Client: The target is an ABC transporter related protein from Frankiaceae. Its sequence is: MTHGANPRAGEVRLVGLTHHLPGAPGAALVGVDLSVAAGQSLALVGPVGAGKTTVLRLVAGLETPTDGHALVDGVDVAGLSVARRPVAAVFGRYGLFPFLDVAANVAFGLRGGAPELRGRAPATPAGQAGTSRRVREALELVRMGDYARRRPPQLSAAHQQRVAIARALVRRPKVLVLDEPLGTLDDEGLRVRLAEDLRVLHRQVGVTLLYATRSAGEASAVADRVAVLAEGRLVLEARPADDAVARSDGAEDHTDAVSTGDALLTEDDGTDAGAPAA

The starting design is a minibinder of 93 residues: MIKFTKEELKALIKFMKKVLKNLKKLINGEIDKNEFFKKAYGDSEFSKYTDKIMLDEENLKQMLEEMGPDDLNIYLEQMLEVFKDMLEELEKE

In silico complex, binder last:
């Protein structure tokens, strides 16, 4: 049935999605219609206040929309208990527990109040030696397997983000949402390179991905499709990074960084020379 | 991972419960930020292990500024659950 590498991936549909934030003078979202096929990535682009975070929170089921629906595989996520939500989210800065090692942080995702996919018993507790198969698999997906015993303060920001993604993925969600995950990095070139690394990661994982950013370059680097949000409205849905890449690749396929998933071995992934020792 | 004794975990749990109680008051507008931090760190008996978890007053101020009180509340509730689990595991020994 599913063609992707991840049979758990879920279609996302926004149907007339409308929302008012408490205390705000106007609607945060006005009749947003959008669909993301299972396993596809979509970047939401827009300035601060455009409604990007609101969309992601509604898809994650963290708020109930004023009107309309956010559906995952046809199921309205509003009203689902935390345990039943098929969406895992990584919002901005909040992150890892600094007193836990990497493996234990990822393992927290198994117990975080919700078994993955409704109806199963709680996952293996974090206290079971911290070496469950699911944790190891999640860490290998984000190429952090060798760092399992390190603690977050010993990691670069990029590595901490990978661990946060692994924690979200360990539940095997149908949908992953990332809200400005590179927003604290000032260097646009670095953000684009890390977004390209996330694109490679997304292809390997195959989960449905929603990615919010203010940067069109970042959006094109990470996602299959790009949608522009302005003042709570979907104002443009661009045919994606694939079209942009296809048009530029006609005569310009001259970088060797495009070919494989080894791009995470670049010099900005926490320095390969000192990572295990430092 | 940082290792904790039962005594340390019990103290951290008490600290976290007090912080979460007052954070809810901050969210509800019952106290301001200055009063929140005074209540959290004014009694050194409960706060004496907060450096061990990187939750000293300076770091918590930064987290509140960057996350806002609602998101910080969620994060701290999750952290409290971790400490409760750790204590439960030690008590099985």
């Amino acid at each position: 049935m599913t063609h992707g590498a991840n049979p758990r991936a879920g279609e996302v549909r926004l149907v007339g999605l409308t929302h008012h934030l408490p205390g705000a003078p106007g609607a945060a979202l006005v009749g947003v219609d959008l669909s993301v096929a299972a396993g596809q990535s979509l970047a939401l682009v827009g300035p601060v206040g455009a409604g990007k975070t609101t969309v992601l929170r509604l898809v994650a089921g963290l708020e109930t929309p004023t009107d309309g629906h956010a559906l995952v595989d046809g199921v309205d996520v509003a009203g689902l208990s935390v345990a039943r939500r098929p969406v895992a989210a990584v919002f901005g800065r909040y992150g890892l527990f600094p007193f836990l090692d990497v493996a234990a942080n990822v393992a927290f995702g198994l117990r975080g109040g919700a078994p993955e996919l409704r109806g199963r018993a709680p996952a293996t507790p974090a206290g079971q030696a911290g070496t469950s198969r699911r944790v190891r698999e999640a860490l290998e997906l984000v190429r952090m397997g060798d760092y399992a015993r390190r603690r977050p303060p010993q990691l670069s920001a990029a590595h901490q983000q990978r661990v946060a993604i692994a924690r979200a993925l360990v539940r095997r969600p149908k949908v992953l949402v990332l809200d400005e995950p590179l927003g604290t990095l000032d260097d646009e070139g670095l953000r684009v390179r890390l977004a390209e690394d996330l694109r490679v990661l997304h292809r390997q994982v195959g989960v449905t991905l929603l990615y919010a950013t203010r940067s069109a370059g970042e959006a094109s680097a990470v996602a299959d499709r790009v949608a522009v949000l302005a003042e709570g409205r979907l104002v443009l849905e661009a045919r994606p990074a694939d079209d942009a890449v296809a048009r530029s690749d006609g005569a310009e396929d001259h970088t060797d960084a495009v070919s494989t998933g080894d791009a995470l071995l670049t010099e900005d992934d926490g320095t390969d020379a000192g990572a295990p020792a430092a | 991972m940082i290792k904790f004794t039962k005594e340390e975990l019990k103290a951290l749990i008490k600290f976290m419960k007090k912080v979460l109680k007052n954070l809810k008051k901050l969210i509800n507008g019952e106290i301001d930020k200055n009063e929140f931090f005074k209540k959290a760190y004014g009694d050194s008996e409960f706060s004496k292990y907060t450096d061990k978890i990187m939750l000293d007053e300076e770091n918590l101020k930064q987290m509140l500024e960057e996350m806002g009180p609602d998101d910080l509340n969620i994060y701290l509730e999750q952290m409290l659950e971790v400490f409760k689990d750790m204590l439960e595991e030690l008590e099985k020994e």

What is the site like?

Consultant: It is mostly loops, with parts of nearby helices and strands. A largely hydrophobic target loop runs from Gly95 to Leu100, and charged residues such as Arg57 and Arg111 also line the site. Every structure and binding outcome discussed here is computed rather than measured.

Client: Each candidate is compared with the best design so far, the parent. What comes of changing binder aspartate 71 to tyrosine?

Consultant: It is predicted to bind better and becomes the parent. Asp71, in the binder's fifth helix, forms a salt bridge with target Arg57. Tyrosine instead lies against Arg57 and reaches target Phe91. The added packing probably outweighs the lost ion pair, even though binder Asp70 now sits near the like charge of target Glu63.

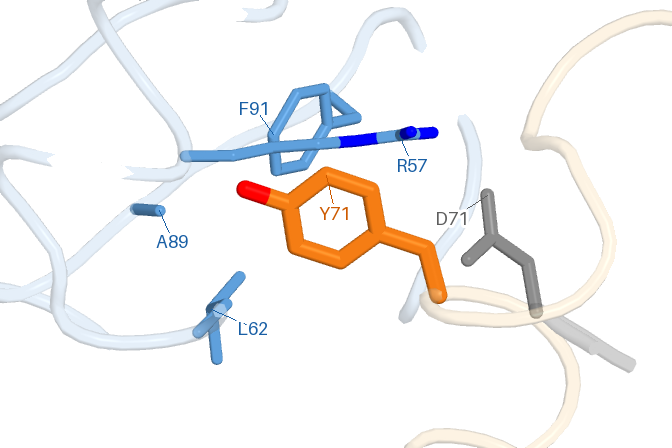
Aspartate 71 to tyrosine, with the old side chain in gray, the new one in orange, and target Arg57, Leu62, Ala89 and Phe91 in blue. Each close-up shows one of several predicted models, with close polar atoms joined by dashes; only those that persist from model to model count as bonds in the text.

Client: What about methionine 54 to isoleucine?

Consultant: That substitution is computed to be unfavorable, so methionine stays. From a binder loop, Met54 touches target Pro98 and Pro153, whereas isoleucine keeps only Pro98. The shorter, branched side chain seems unable to span both, and a new salt bridge between binder Asp70 and target Arg57 does not compensate.

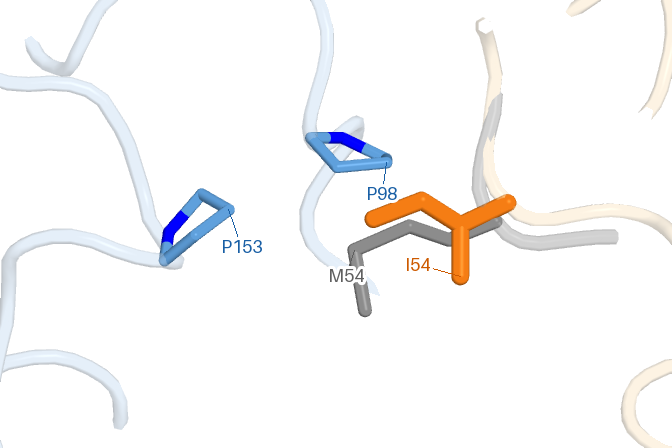
Methionine 54 to isoleucine, beside target Pro98 and Pro153.

Client: And valine 82 to serine?

Consultant: This candidate is predicted to bind far worse and is dropped. Val82, in the fifth helix, nestles among target Phe97, Phe99, Leu100 and Phe108, and serine retains only Phe108. A small polar group likely leaves this hydrophobic patch poorly filled. Elsewhere, binder Glu66 loses a hydrogen bond to target Tyr94, while binder Gln62 gains one to target Arg93.

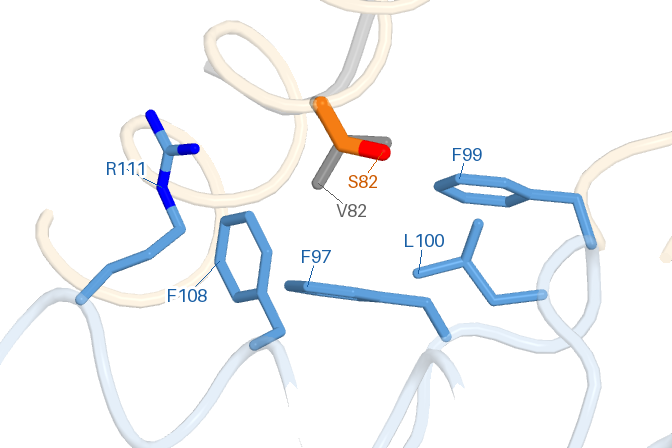
Valine 82 to serine, with target Phe97, Phe99, Leu100, Phe108 and Arg111.

Client: How does glutamine 62 to lysine fare?

Consultant: Predicted binding is about the same, and the parent stands. Gln62, in the fourth helix, only grazes target Arg93 and Tyr94, and lysine makes no lasting contact. Some contacts elsewhere lapse, including binder Ile74 with target Leu62, but the position appears peripheral.

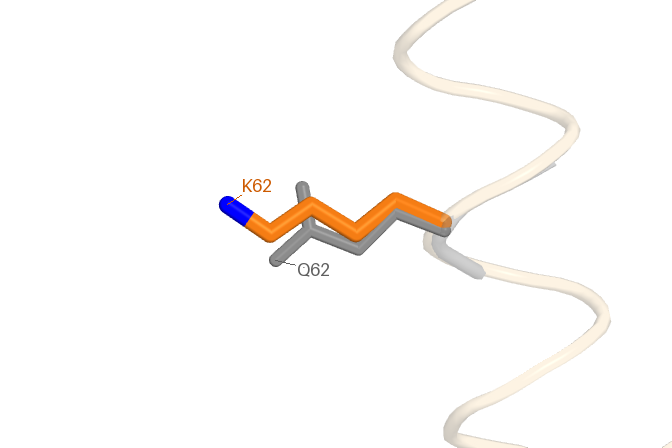
Glutamine 62 to lysine, with the old binder laid onto the new pose and no target residue close enough to draw.

Client: What happens with methionine 1 to leucine?

Consultant: It is computed to be strongly unfavorable and is not kept. Either residue at the binder's N-terminus rests on target Leu100, so that contact does not explain the result. The losses lie elsewhere: binder Ile2, Met63 and Met86 part from target Arg151, Tyr94 and Phe99, respectively. Leucine's branching may disturb how the surrounding interface settles.

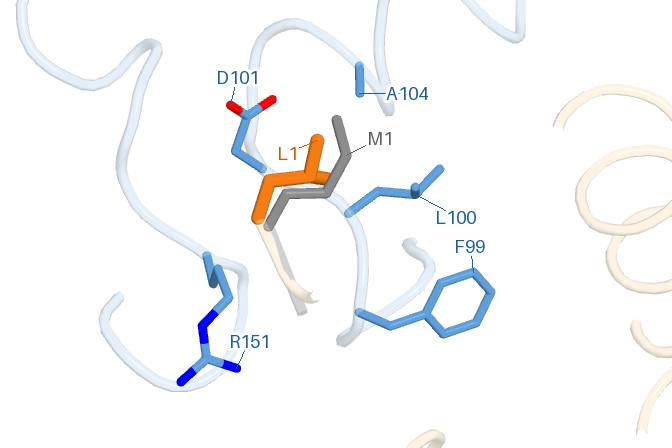
Methionine 1 to leucine, near target Phe99, Leu100, Asp101, Ala104 and Arg151.

Client: And glutamine 78 to tyrosine?

Consultant: The candidate is predicted to bind far worse, so glutamine remains. Gln78, in the fifth helix, lies against target Phe97 and Phe108. Tyrosine keeps only Phe108, the binder shifts, and its Val82 also loses Phe97. The ring is probably too bulky for this space, despite its aromatic neighbors.

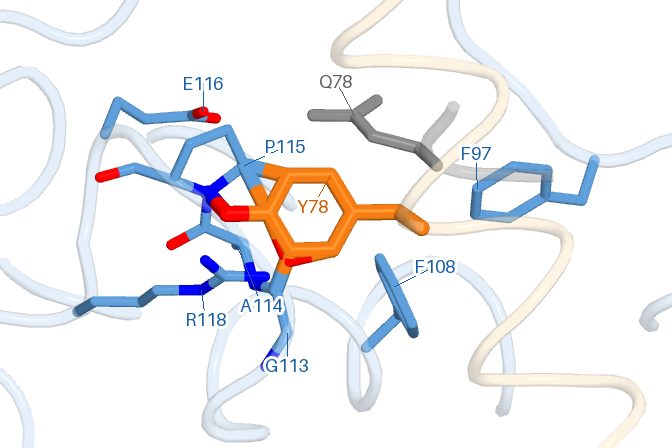
Glutamine 78 to tyrosine, with target residues including Phe97, Phe108 and Pro115.

Client: What does glutamate 81 to lysine do?

Consultant: It is computed to be unfavorable, and the parent is unchanged. Glu81, also in the fifth helix, forms a salt bridge with target Arg111 in the starting design but only brushes it in the parent, as lysine does. A positive charge near that arginine could still be costly. Binder Met63 also loses contact with target Tyr94.

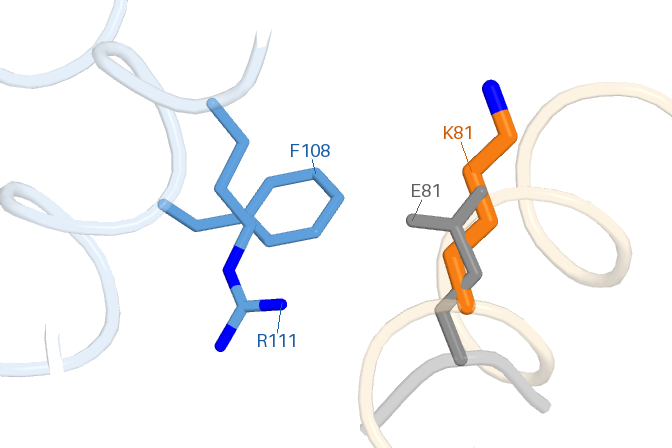
Glutamate 81 to lysine, beside target Phe108 and Arg111.

Client: How about aspartate 70 to phenylalanine?

Consultant: This one is predicted to bind better, giving a new parent with both Phe70 and Tyr71 in the fifth helix. Asp70 sits close to the negative charge of target Glu63, while phenylalanine rests against target Arg57 and Leu62. The substitution plausibly removes repulsion and also covers nonpolar surface on the leucine and the arginine's stem.

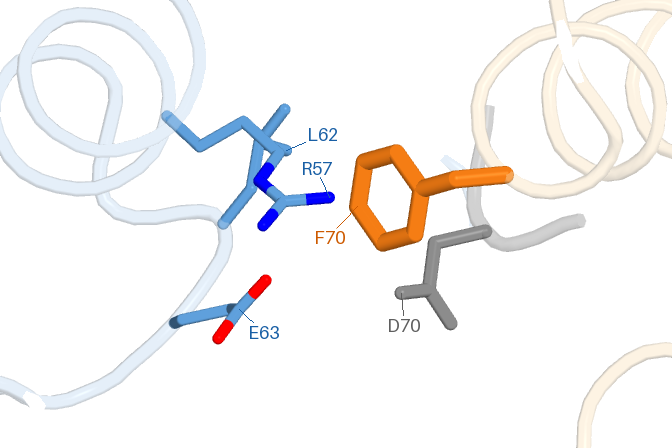
Aspartate 70 to phenylalanine, with target Arg57, Leu62 and Glu63.

Client: And isoleucine 2 to glutamate?

Consultant: That candidate is predicted to bind worse and is set aside. Ile2, in the binder's opening loop, forms a backbone-to-backbone hydrogen bond with target Phe99 and touches both Phe99 and target Arg151. Glutamate preserves the Phe99 interactions but loses Arg151, forming no salt bridge with it. Binder Phe70 also loses target Leu62. Nonpolar packing appears to suit this spot more than an opposite charge.

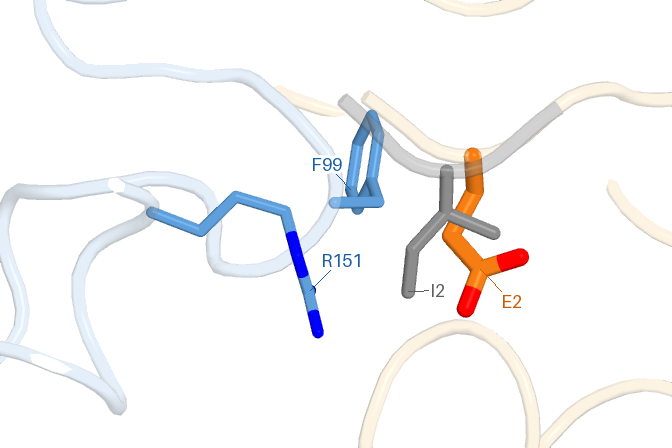
Isoleucine 2 to glutamate, beside target Phe99 and Arg151.

Client: What about glutamate 93 to glutamine?

Consultant: It is computed to be roughly neutral and is not carried forward. Neither residue at the binder's C-terminus makes steady contact with the target, which fits the result. Binder Tyr71 loses its contact with target Thr53 at no evident cost.

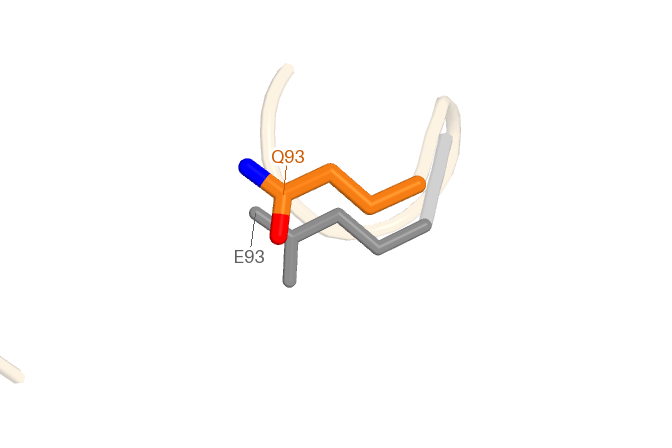
Glutamate 93 to glutamine, with no target residue near enough to draw.

Client: How does methionine 1 to valine turn out?

Consultant: Valine is computed to be unfavorable, so Met1 stays. It keeps target Leu100 and adds target Asp101, but the binder moves, and its Tyr71 loses contact with target Thr53 and Asp179, including a hydrogen bond to the latter. A local gain seems to be paid for elsewhere.

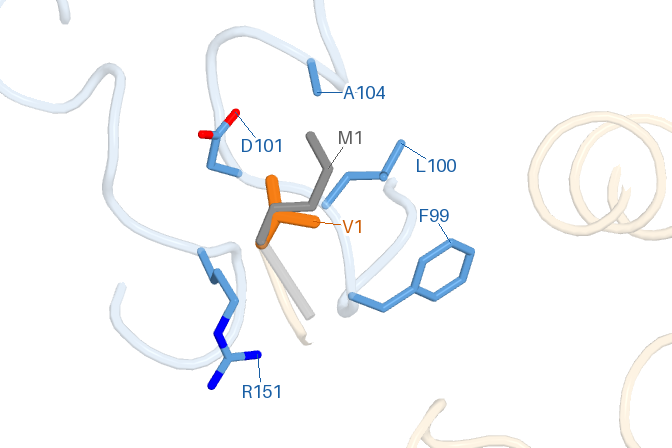
Methionine 1 to valine, near target Phe99, Leu100, Asp101, Ala104 and Arg151.

Client: And tyrosine 71 to tryptophan?

Consultant: It is predicted to bind about as well as the parent, which keeps tyrosine. Tyr71 already contacts target Thr53, Arg57, Phe91 and Asp179 and hydrogen bonds to Asp179. Tryptophan does all this and also reaches target Leu62 and Ala89. Both offer an aromatic ring with a hydrogen bond donor, which may be what matters, since the extra contacts bring no clear gain.

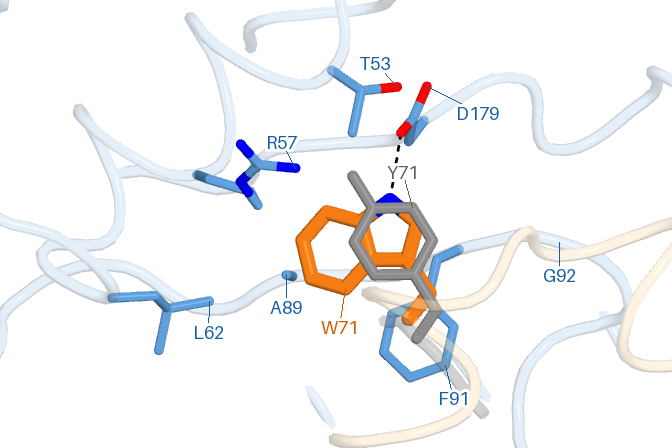
Tyrosine 71 to tryptophan, among target residues including Thr53, Arg57, Phe91 and Asp179.

Client: What comes of methionine 1 to phenylalanine?

Consultant: This candidate is predicted to bind worse and is not kept. The ring touches target Leu100 and Asp101, but the pose changes and binder Tyr71 no longer packs against target Asp179. Leucine, valine and phenylalanine all fall short, suggesting that methionine's flexible, unbranched shape matters beyond being hydrophobic.

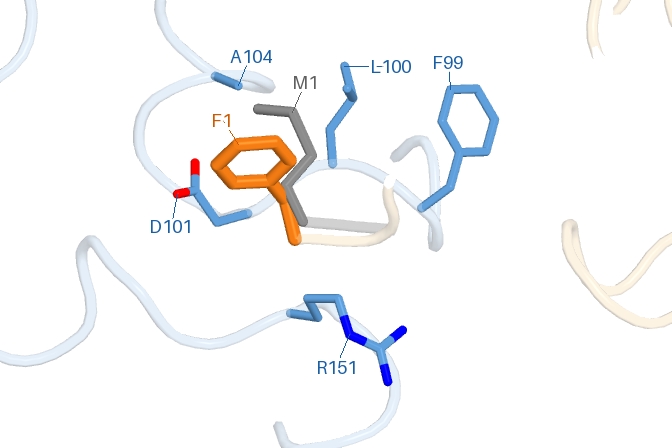
Methionine 1 to phenylalanine, near target Phe99, Leu100, Asp101, Ala104 and Arg151.

Client: What about phenylalanine 70 to glutamine?

Consultant: The substitution is computed to be unfavorable, so Phe70 remains. Glutamine gives up target Arg57 and Leu62 and finds no stable partner. The binder shifts, its Glu66 loses a salt bridge to target Arg93, and its Tyr71 loses the hydrogen bond to target Asp179. Because glutamine is also uncharged, phenylalanine probably contributes through packing as well as by removing a charge.

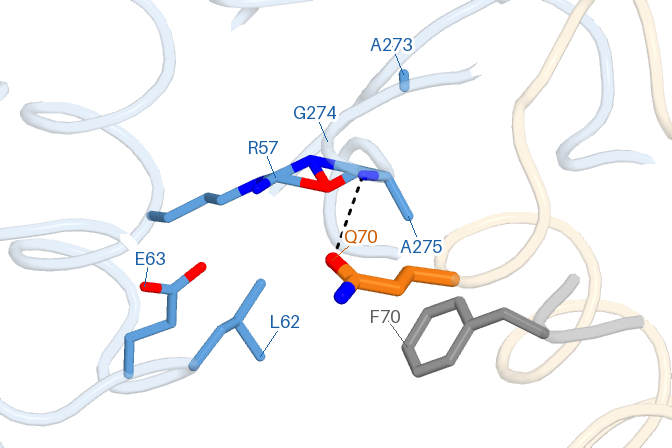
Phenylalanine 70 to glutamine, with target residues including Arg57, Leu62 and Glu63.

Client: And tyrosine 75 to phenylalanine?

Consultant: It is predicted to bind far worse, and tyrosine stays. Tyr75, in the fifth helix, lies on target Gly95 and Phe97 and hydrogen bonds to the backbone of target Leu96. Phenylalanine still packs there but lacks the hydroxyl for that bond. The binder moves, and its Tyr71 loses packing with target Asp179. The hydroxyl likely holds the helix in register with the target loop.

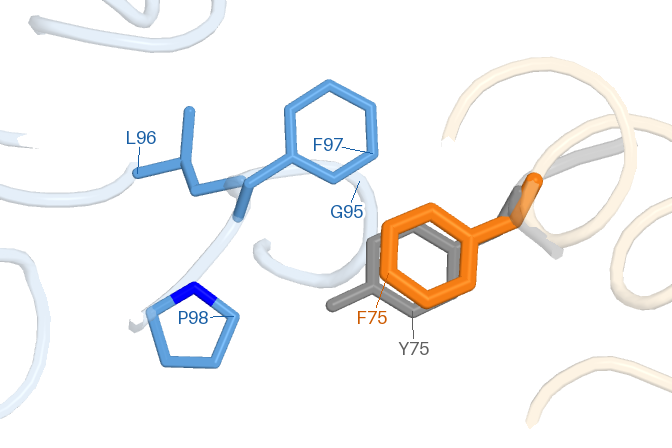
Tyrosine 75 to phenylalanine, beside target Gly95, Leu96, Phe97 and Pro98.

Client: How does phenylalanine 4 to valine fare?

Consultant: It is computed to be strongly unfavorable, leaving the parent in place. Phe4, in the binder's opening loop, sits against target Phe99. With valine the binder cannot be placed reliably, so its contacts are unknown. The large ring may be needed to cover Phe99 or support the loop, but that is tentative.

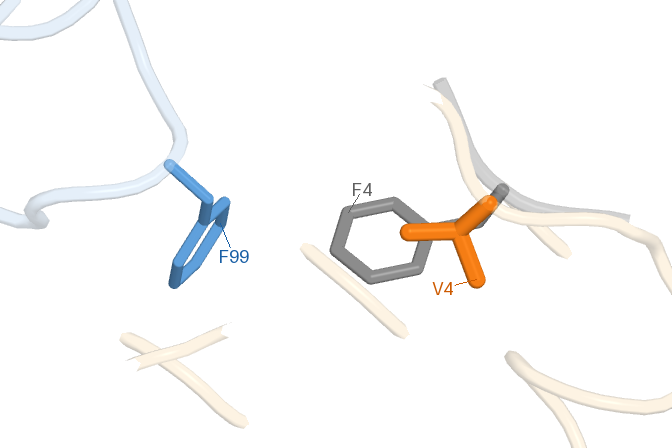
Phenylalanine 4 to valine beside target Phe99, with the variant laid onto the parent's pose.

Client: Which design is best overall?

Consultant: The one combining aspartate 70 to phenylalanine with aspartate 71 to tyrosine. It is predicted to bind far better than the starting design, with a confidently modelled interface. Its sequence is: MIKFTKEELKALIKFMKKVLKNLKKLINGEIDKNEFFKKAYGDSEFSKYTDKIMLDEENLKQMLEEMGPFYLNIYLEQMLEVFKDMLEELEKE

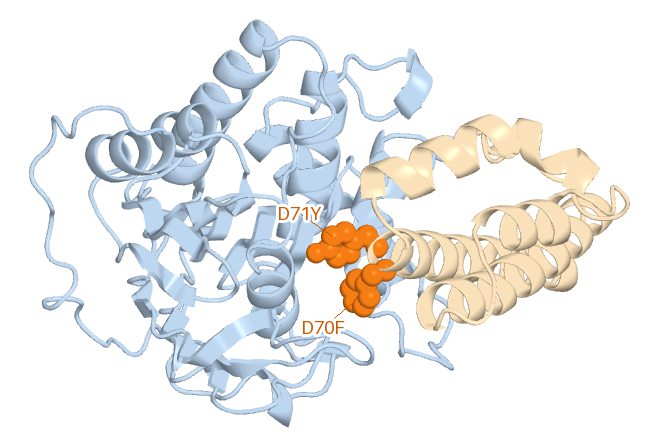
The whole final complex, with the target in pale blue, the binder in pale orange, and the side chains that differ from the start as orange spheres.

Client: So what does this target want from a binder?

Consultant: The predictions favor close hydrophobic cover around target Phe97, Phe99 and Leu100. On the binder, that means flexible Met1, nonpolar Ile2 with its backbone hydrogen bond, aromatic Phe4 and compact Val82. Binder Ile53, Met79, Phe83 and Met86 also surround target Phe99, though no candidate tests them. Nearby, the predictions favor the reach of binder Met54, the slim shape of Gln78 and the hydroxyl of Tyr75. Beside target Arg57, they prefer aromatics to aspartates: phenylalanine at binder position 70, and tyrosine or tryptophan at 71.

The substitutions at binder positions 62 and 93 make little predicted difference. The predictions argue against branching or a ring at 1, a negative charge at 2, shorter side chains at 4 or 54, small or polar replacements at 70 or 82, removing the hydroxyl at 75, a bulky ring at 78, and a positive charge at 81.